# Editing a helical minibinder against Diptera CSON005956

The target is the CSON005956 protein from Diptera, possibly a single domain of it. The starting design is a helical binder of 71 residues. All structures and binding outcomes here are model predictions, and experiments could tell a different story.

Target sequence: MTLARNVTALSGKSAYLSCRVINLGNKTVSFVRHRDLHILTVGTYTYTSDQRFTATYHRDINEWTLQIKWAQKRDAGAYECQISTQPVKSFSIDLNIVGKLHIKQKKISSSNFYLVEY

Starting binder: MEKEPIDIKELVELIAKEVEKTGGDPEPAKKRVLEALKQRDGGPSPEVMPLLDIIFYIIIRIRRRRRRKKQ

A model of the two together, with the target as the first chain:
Amino acid sequence: MTLARNVTALSGKSAYLSCRVINLGNKTVSFVRHRDLHILTVGTYTYTSDQRFTATYHRDINEWTLQIKWAQKRDAGAYECQISTQPVKSFSIDLNIVGKLHIKQKKISSSNFYLVEY
Amino acid sequence: MEKEPIDIKELVELIAKEVEKTGGDPEPAKKRVLEALKQRDGGPSPEVMPLLDIIFYIIIRIRRRRRRKKQ
Repeated sequence: MTLARNVTALSGKSAYLSCRVINLGNKTVSFVRHRDLHILTVGTYTYTSDQRFTATYHRDINEWTLQIKWAQKRDAGAYECQISTQPVKSFSIDLNIVGKLHIKQKKISSSNFYLVEY
Repeated sequence: MEKEPIDIKELVELIAKEVEKTGGDPEPAKKRVLEALKQRDGGPSPEVMPLLDIIFYIIIRIRRRRRRKKQ
């Protein structure tokens, strides 16, 4: 069973899509954009030519995070984090991109909103 | 040892090539990839093995999606 996640980011700001991976040891994570099954990152290597995509592993919390710099409406949609288990496990993350005024009206403290301070 | 580790882009290309040669059959394609890595650098290394599984998984999905569209 795959748990779906929703992440909301401000247009023009970084979006952060995270995949928590407990007890993985030497396993790695790949991020894929679902609409075209385009490989974005493999481990920490940015495979896509779009250099706005960067993947980072946060060992202290066992979390792989995909950063999308300057996220735009066209970046909205489903992303998958794929874990190198046997068999491969895949988790979907839905990214929503909203304008600045939309965020203020929907209250920043909403559990479905990703607050980014830069 | 200062072997040049396989580049991720090269690995994706190798896997795509071998999957195409086997008509999308993952078992013989994986065998061929493992042999090629052995000849190249004595691999695969422990850090490359998880990459193989992930890359195979997505390449097979891309191929299956493209073949359905062409029909």

Binder helix 3 lies across the target's strands and adjoining loops. P50 and L51 meet target T28 and V42, I54 sits around target S30 and S84, Y57 rests on target Q82 and V88, and I58 covers target V32, L37 and I39. Binder R61, I62 and R65 gather around target L37. Polar links run from binder D53 to target Q86, from R61 to target E80, and from R65 to the backbone of target H34 and R35. From helix 1, I8 reaches target V42 and Y45, and V12 reaches target Y47.

Each step applies swaps to the parent sequence, meaning the best design up to that point, and is compared with it.

## Step 1: K9→L/I62→S

K9 in helix 1 grazes target Y45 and Y47, while I62 in helix 3 leans on target L37. The predicted affinity conferred by K9→L/I62→S trails that of the parent sequence by a wide margin. The model cannot place this binder reliably. Serine may be too short to cover L37, though K9→L could also be responsible. The parent stays.

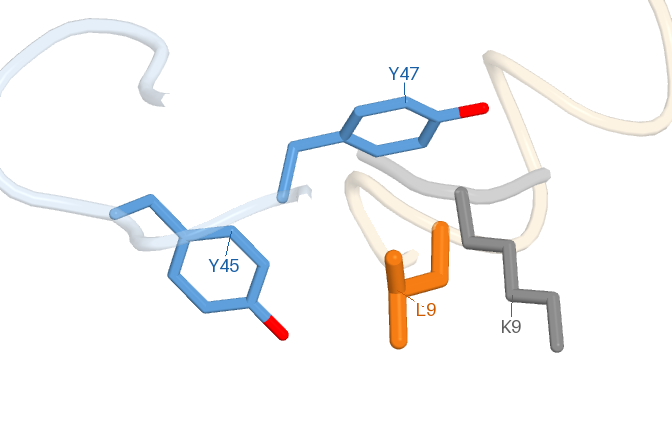
K9→L beside target Y45 and Y47, with the old side chain gray, the new one orange and target residues blue. Here and below, any dashes link polar atoms that lie close in one sampled model; the text follows the consensus of the predictions, so the two can differ.

## Step 2: I62→K/R63→Y

I62 rests against target L37, and its neighbor R63 has no lasting contact with the target. Where I62→K/R63→Y is made, predicted affinity climbs sharply. K62 still meets L37, Y63 stays out of the interface, and binder V12 picks up target I39. Lysine can plausibly cover leucine with its carbon chain while keeping its charge in water, but the contacts do not explain so large a gain or say which swap supplies it. Both carry forward.

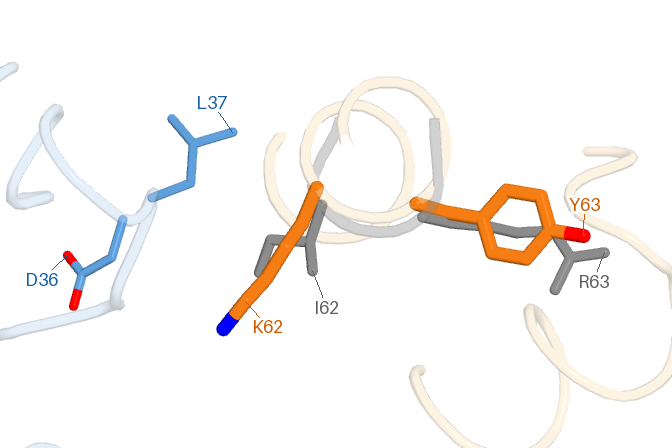
I62→K/R63→Y near target D36 and L37.

## Step 3: I54→M

I54, in helix 3, touches target S30 and S84. With I54→M in place, the binder is predicted to roughly match the parent sequence. Flexible methionine also reaches target T28, Q82, I83 and V88. Binder P50 gains target S84, and I58 trades target L37 for Q82. Wider contact alone brings no clear benefit, so I54 remains.

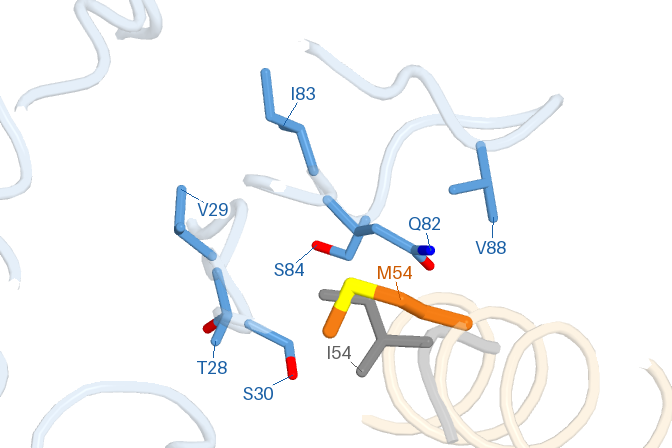
I54→M among target T28, S30, Q82, I83, S84 and V88.

## Step 4: V12→I/R61→Q

V12 contacts target I39 and Y47. R61 lies along target L37 and forms a salt bridge with target E80. For the V12→I/R61→Q variant, computed affinity declines steeply. I12 keeps valine's partners, but Q61 only brushes target L37 and Q82, and binder I58 shifts from L37 to Q82. Neutral glutamine cannot preserve the salt bridge, which makes it the likelier cause. Neither swap is kept.

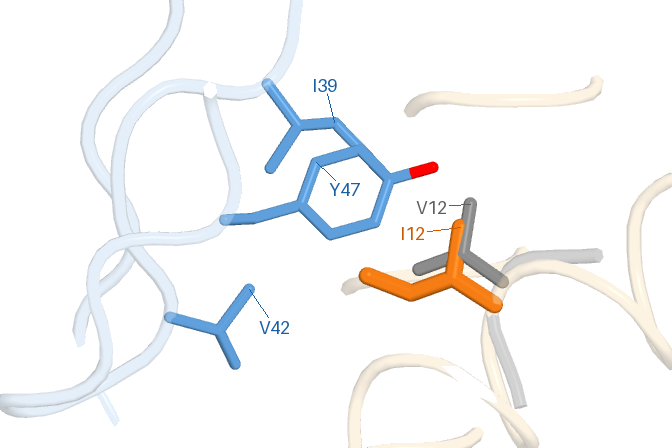
V12→I with target I39, V42 and Y47.

## Step 5: K9→Y/Y57→F/R61→H/R65→E

K9 touches target Y47, and Y57 touches target Q82 and V88. Both arginines flank target L37, with R61 paired to E80 and R65 hydrogen-bonded to the H34 and R35 backbone. The binder carrying all four swaps greatly underperforms the parent sequence in predicted binding, and no dependable complex emerges. Histidine is a short, mostly neutral partner for E80, and glutamate may be repelled near target D36. The causes cannot be separated, and the set is dropped.

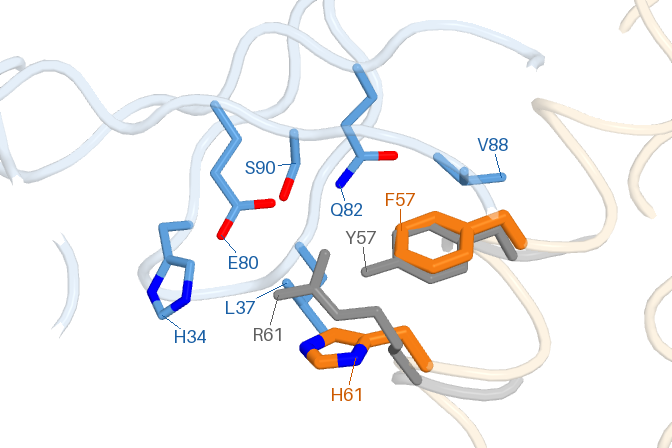
Y57→F/R61→H near target L37, E80, Q82 and V88.

## Step 6: V12→A/P50→S/I55→K/R65→M

V12 meets target I39 and Y47, P50 skims target N26, T28 and S84, I55 has no persistent partner, and R65 bonds to the target's H34–R35 backbone. The modeled comparison suggests that these swaps loosen binding severely. The binder's placement is uncertain. Alanine removes nonpolar surface and lysine brings charge near target I39, either of which could hurt. The parent sequence stands.

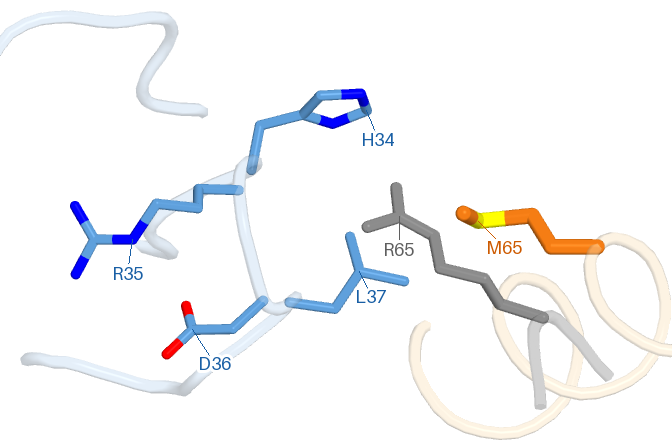
R65→M beside target H34, R35, D36 and L37.

## Step 7: L51→I

L51, early in helix 3, makes glancing contact with target T28 and V42. The predicted affinity conferred by L51→I about equals that of the parent sequence. Isoleucine sits more fully against both residues, while binder V12 loses target I39. These small shifts may offset each other, and L51 is retained.

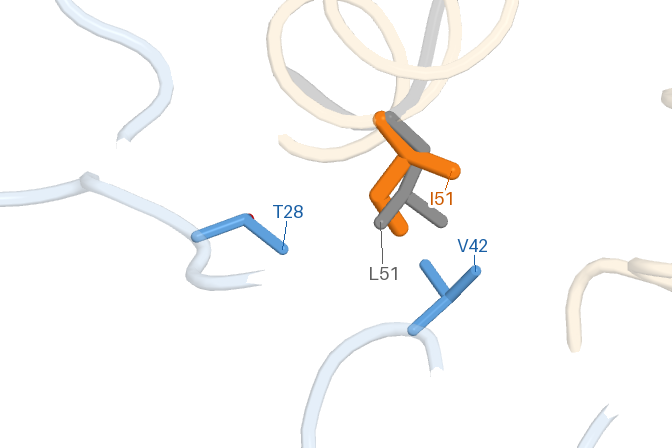
L51→I with target T28 and V42.

## Step 8: I58→T

I58, midway along helix 3, covers target V32, L37 and I39. Where I58→T is made, computed affinity climbs. T58 keeps those contacts and adds a hydrogen bond to target Q82. Threonine is branched like isoleucine but carries a hydroxyl, which probably suits a spot where a nonpolar patch borders a glutamine. This gain belongs to a single swap, and T58 joins the parent sequence.

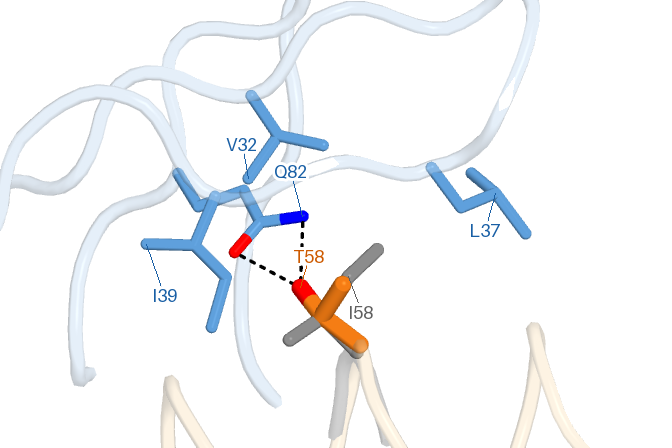
I58→T among target V32, L37, I39 and Q82.

## Step 9: V12→I/K30→R/I54→M/K69→R

In this parent, V12 touches target Y47, and I54 touches target S30, S84 and V88. Binder K30 in helix 2 and K69 late in helix 3 lie outside the interface. With these swaps in place, the binder is predicted to outbind the parent sequence. I12 adds target I39, and M54 extends to target T28, Q82 and I83. Binder P50 gains target S84, Y57 loses target S90, and neither new arginine engages.

Fuller nonpolar packing is a reasonable explanation, although I54→M alone made little difference earlier. All four swaps carry forward. The presence of I12 here also strengthens the suspicion against R61→Q in step 4.

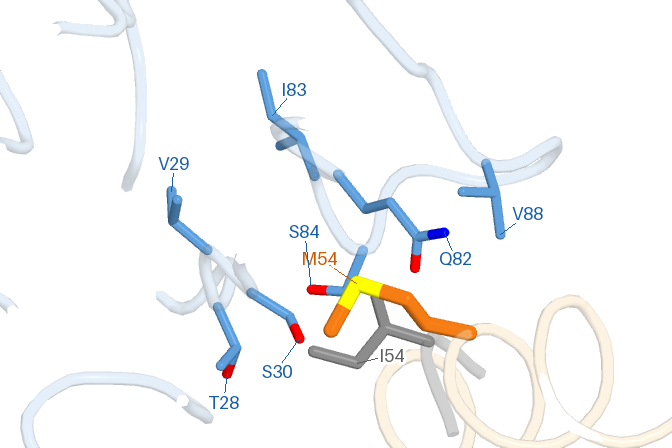
I54→M with target T28, S30, Q82, I83, S84 and V88.

## Step 10: I12→F/M54→S

I12 lies against target I39 and Y47, and M54 spans the target surface from T28 and S30 to Q82–S84 and V88. For the I12→F/M54→S variant, predicted affinity declines drastically. The model finds no trustworthy arrangement. Serine probably leaves methionine's space empty, and phenylalanine may crowd its site. Both are discarded.

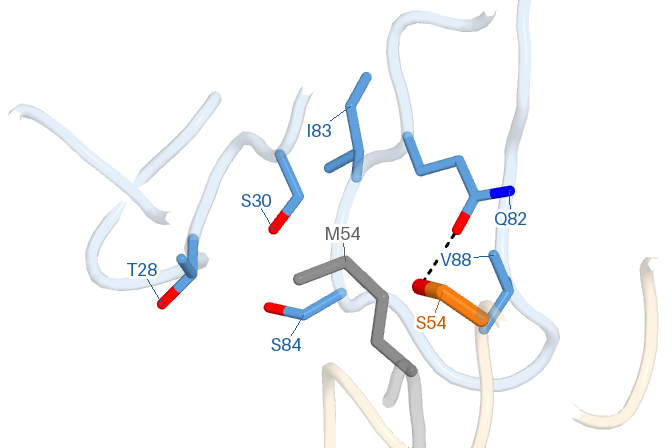
M54→S facing target S30, Q82, I83, S84 and V88.

## Step 11: P50→N/L52→T/I55→F/K70→A

P50 rests on target S84 and Q86, and I55 just reaches target I39. L52 and K70 make no regular contact. The binder carrying these swaps outperforms the parent sequence in predicted binding. N50 keeps S84 and hydrogen-bonds to Q86, while F55 settles against target I39 and V42. Binder D53 also leans on Q86, though K9 loses target Y45 and M54 loses target T28. T52 and A70 stay clear.

An amide suits the polar loop and a ring suits the nonpolar patch, so both may contribute. The whole set is adopted.

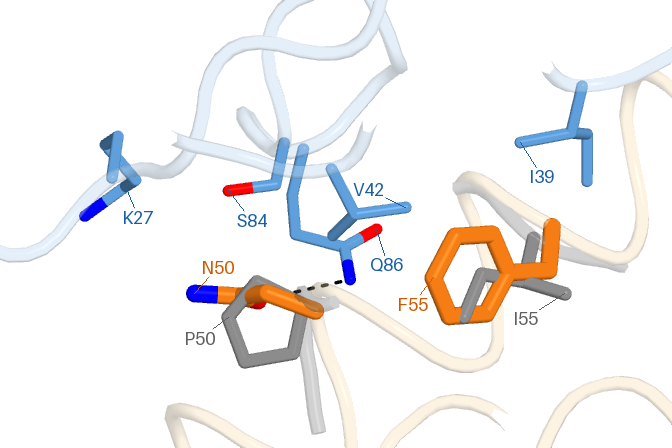
P50→N/I55→F with target I39, V42, S84 and Q86.

## Step 12: K9→F/L51→H/T58→F/K62→Y

K9 meets target Y47, L51 meets target T28, and K62 meets target L37. T58 touches target V32 and L37 and bonds to Q82. The modeled complex suggests that these swaps loosen binding greatly.

New contacts do form: F9 adds target V42 and Y45, H51 bonds to T28, F58 and Y62 reach target H38, and binder E13 bonds to Y47. However, the Q82 hydrogen bond disappears, and binder I8, D53 and Y57 lose contact with target Y45, Q86 and Q82, respectively. The bulky rings may push the helices out of position. None is kept.

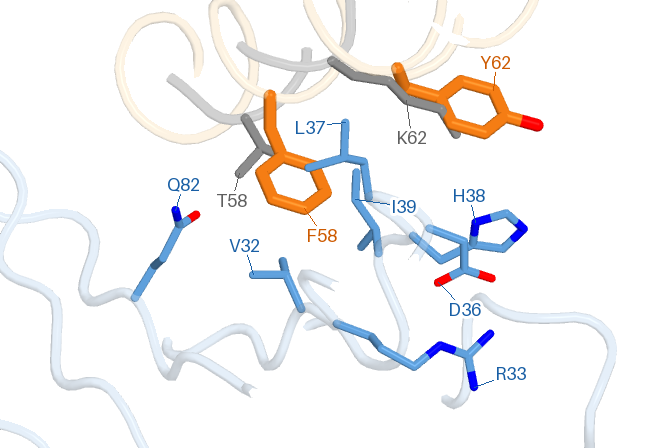
T58→F/K62→Y near target V32, L37, H38, I39 and Q82.

## Step 13: I6→V/R65→L

I6 sits in a binder loop with no target partner. R65 hydrogen-bonds to target H34 and the H34–R35 backbone, and touches L37. The predicted affinity conferred by I6→V/R65→L is close to that of the parent sequence. V6 stays uninvolved, L65 lies against target D36 and L37, and binder R69 now bonds to the R35 backbone. That substitute bond may compensate, so R65 looks replaceable in this setting. The parent is unchanged.

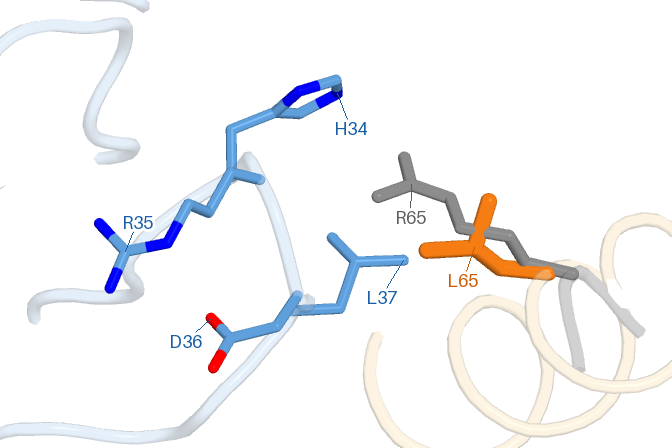
R65→L with target H34, R35, D36 and L37.

## Step 14: E20→N/E47→S

Binder E20 in helix 1 is off the interface, and binder E47 in helix 3 grazes target N26. Where E20→N/E47→S is made, predicted affinity is essentially preserved. Neither new residue holds a target contact, so these peripheral charges appear to matter little. The swaps are not carried forward.

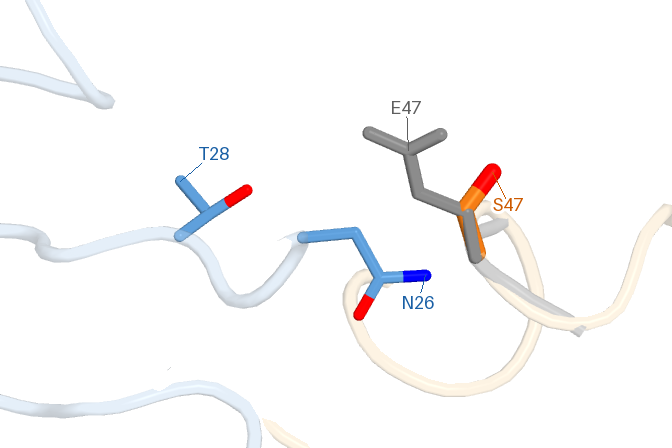
E47→S near target N26 and T28.

## Step 15: E47→D/N50→Y/D53→T/F55→L

E47 brushes target N26, N50 and D53 both hydrogen-bond to target Q86, and F55 covers target I39 and V42. With these swaps in place, the binder is predicted to underperform the parent sequence. D47 bonds to N26 and Y50 touches target K27 and Q86, but T53 and L55 make only faint contact. Binder M54 regains target T28, I59 reaches I39, and T58 trades target L37 for I39. Losing the Q86 bonds and the F55 ring probably outweighs these additions. The parent stays.

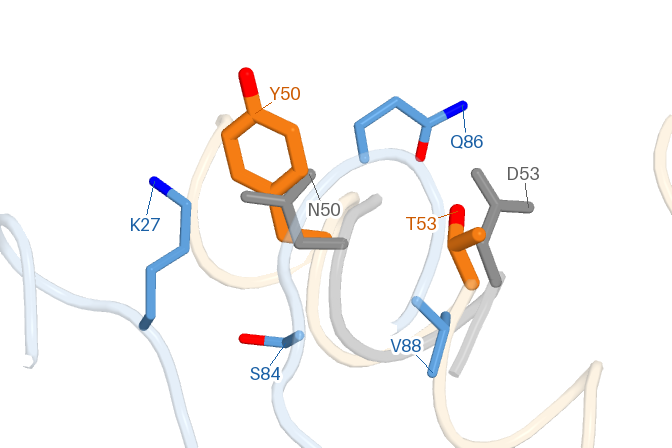
N50→Y/D53→T beside target K27, S84, Q86 and V88.

## Step 16: I8→L/I12→D

In helix 1, I8 contacts target V42 and Y45, and I12 contacts target I39 and Y47. For the I8→L/I12→D variant, computed affinity declines. L8 adds Y47, and D12 hydrogen-bonds to Y47 but gives up I39. Binder F55 gains Y47 and M54 gains target T28, while T58 loses target V32. The cost of a carboxylate beside a nonpolar patch may exceed the value of its new bond. Both swaps are dropped.

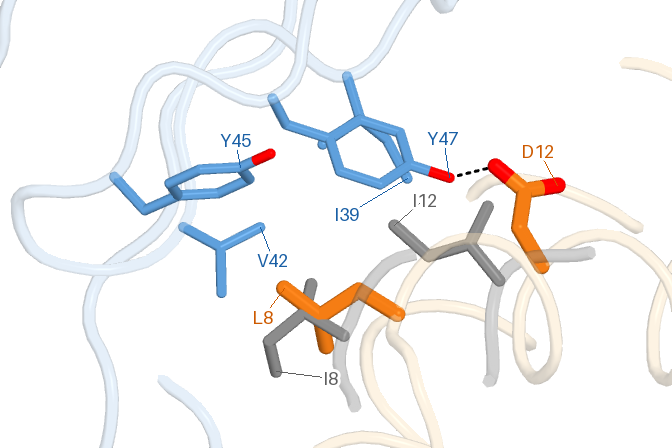
I8→L/I12→D with target I39, V42, Y45 and Y47.

## Step 17: N50→A/F55→K/Y57→S/K62→Q

N50 bonds to target Q86, F55 covers target I39 and V42, Y57 rests on target Q82 and V88, and K62 touches target L37. The binder carrying these swaps falls far below the parent sequence in predicted binding, with no convincing docked position. Removing both rings and a hydrogen-bonding amide likely strips too much from helix 3. The set is not kept.

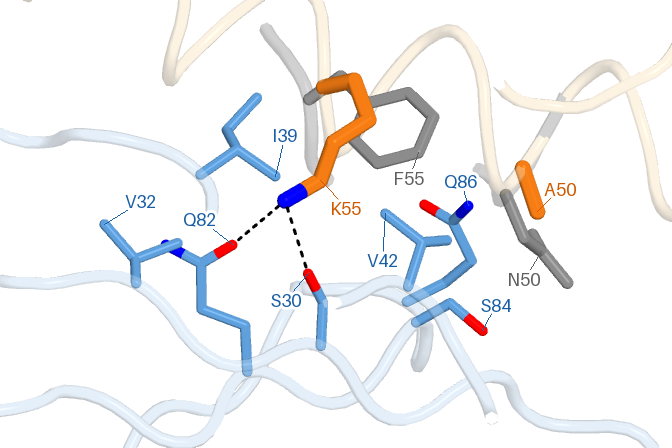
F55→K/N50→A near target I39, V42, S84 and Q86.

## Step 18: D53→G/R61→P/K62→S/R65→G

D53 bonds to target Q86. R61, K62 and R65 surround target L37, with the arginines also tied to E80 and the H34–R35 backbone. The modeled complex suggests that these swaps loosen binding dramatically. G53 only skims target V88, and P61, S62 and G65 disengage. Binder R64 reaches L37, while T58 moves from L37 to I39. Beyond removing polar links, proline and glycine probably destabilize the helix. The parent sequence stands.

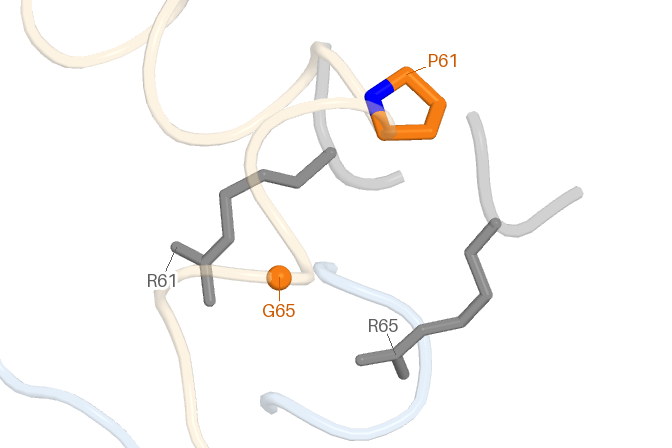
R65→G/R61→P, with the old binder laid onto the new pose and no target residue close enough to draw.

## Step 19: E27→P/K31→R/P44→V/E47→S

Binder E27 and K31 in helix 2 and P44 in a loop have no regular target partners, and E47 skims target N26. The predicted affinity conferred by these swaps roughly equals that of the parent sequence. None of the new residues engages the target, which may explain the tolerance. The parent is retained.

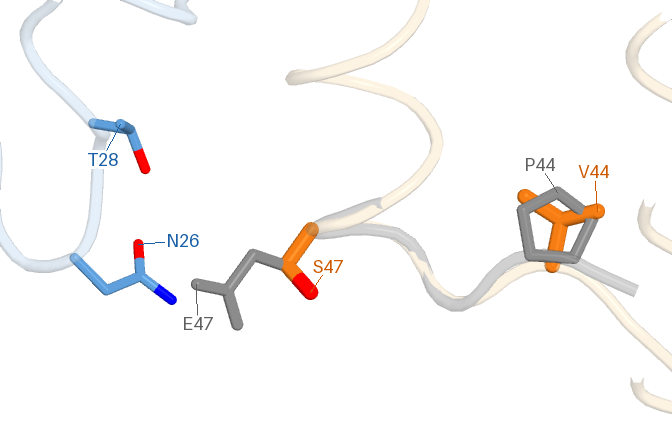
E47→S/P44→V with target N26 and T28.

## The final design

The best design is the one from step 11, which accumulates the swaps of steps 2, 8, 9 and 11. It is predicted to bind far better than the start, with a confidently modeled interface.

Final binder: MEKEPIDIKELIELIAKEVEKTGGDPEPARKRVLEALKQRDGGPSPEVMNLTDMFFYTIIRKYRRRRRRAQ

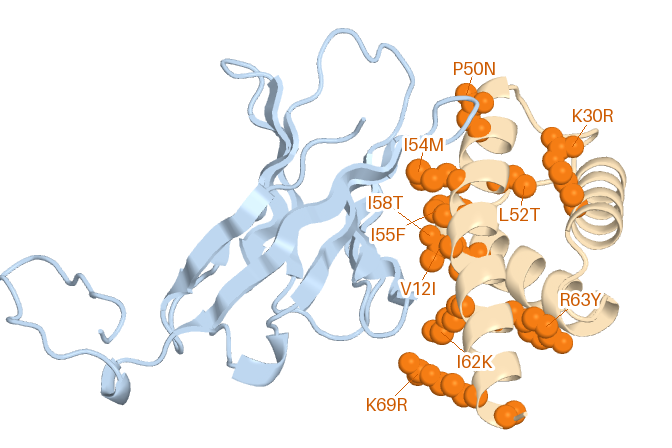
The final complex, with the target pale blue, the binder pale orange and side chains that differ from the start as orange spheres.

## What this target wants from a binder

The predictions favor a continuous helix 3 with nonpolar contacts in the middle and polar links at either end. Position 54 suits methionine or isoleucine against target S30, S84 and V88. F55 covers target I39 and V42, and Y57 covers target Q82 and V88. Position 58 offers the cleanest lesson: threonine keeps nonpolar contact while bonding to target Q82. Position 51 accepts leucine or isoleucine.

At one end, the models favor hydrogen-bonding side chains, N50 and D53, for target Q86. At the other, they favor long chains around target L37: R61 paired with target E80, K62 alongside, and R65 reaching the H34–R35 backbone, though leucine is tolerated at 65 when R69 supplies a bond. Helix 1 supports this with aliphatic residues at 8 and 12 against target I39, V42, Y45 and Y47.

The predictions disfavor losing R61, shrinking 54 or 57, placing charge at 12 or 55, crowding 58 and 62 with rings, and putting proline or glycine in the middle of helix 3. These warnings come from combined swaps, so each is an inference. Throughout, added contacts are an unreliable guide unless their chemistry fits and the existing anchors survive.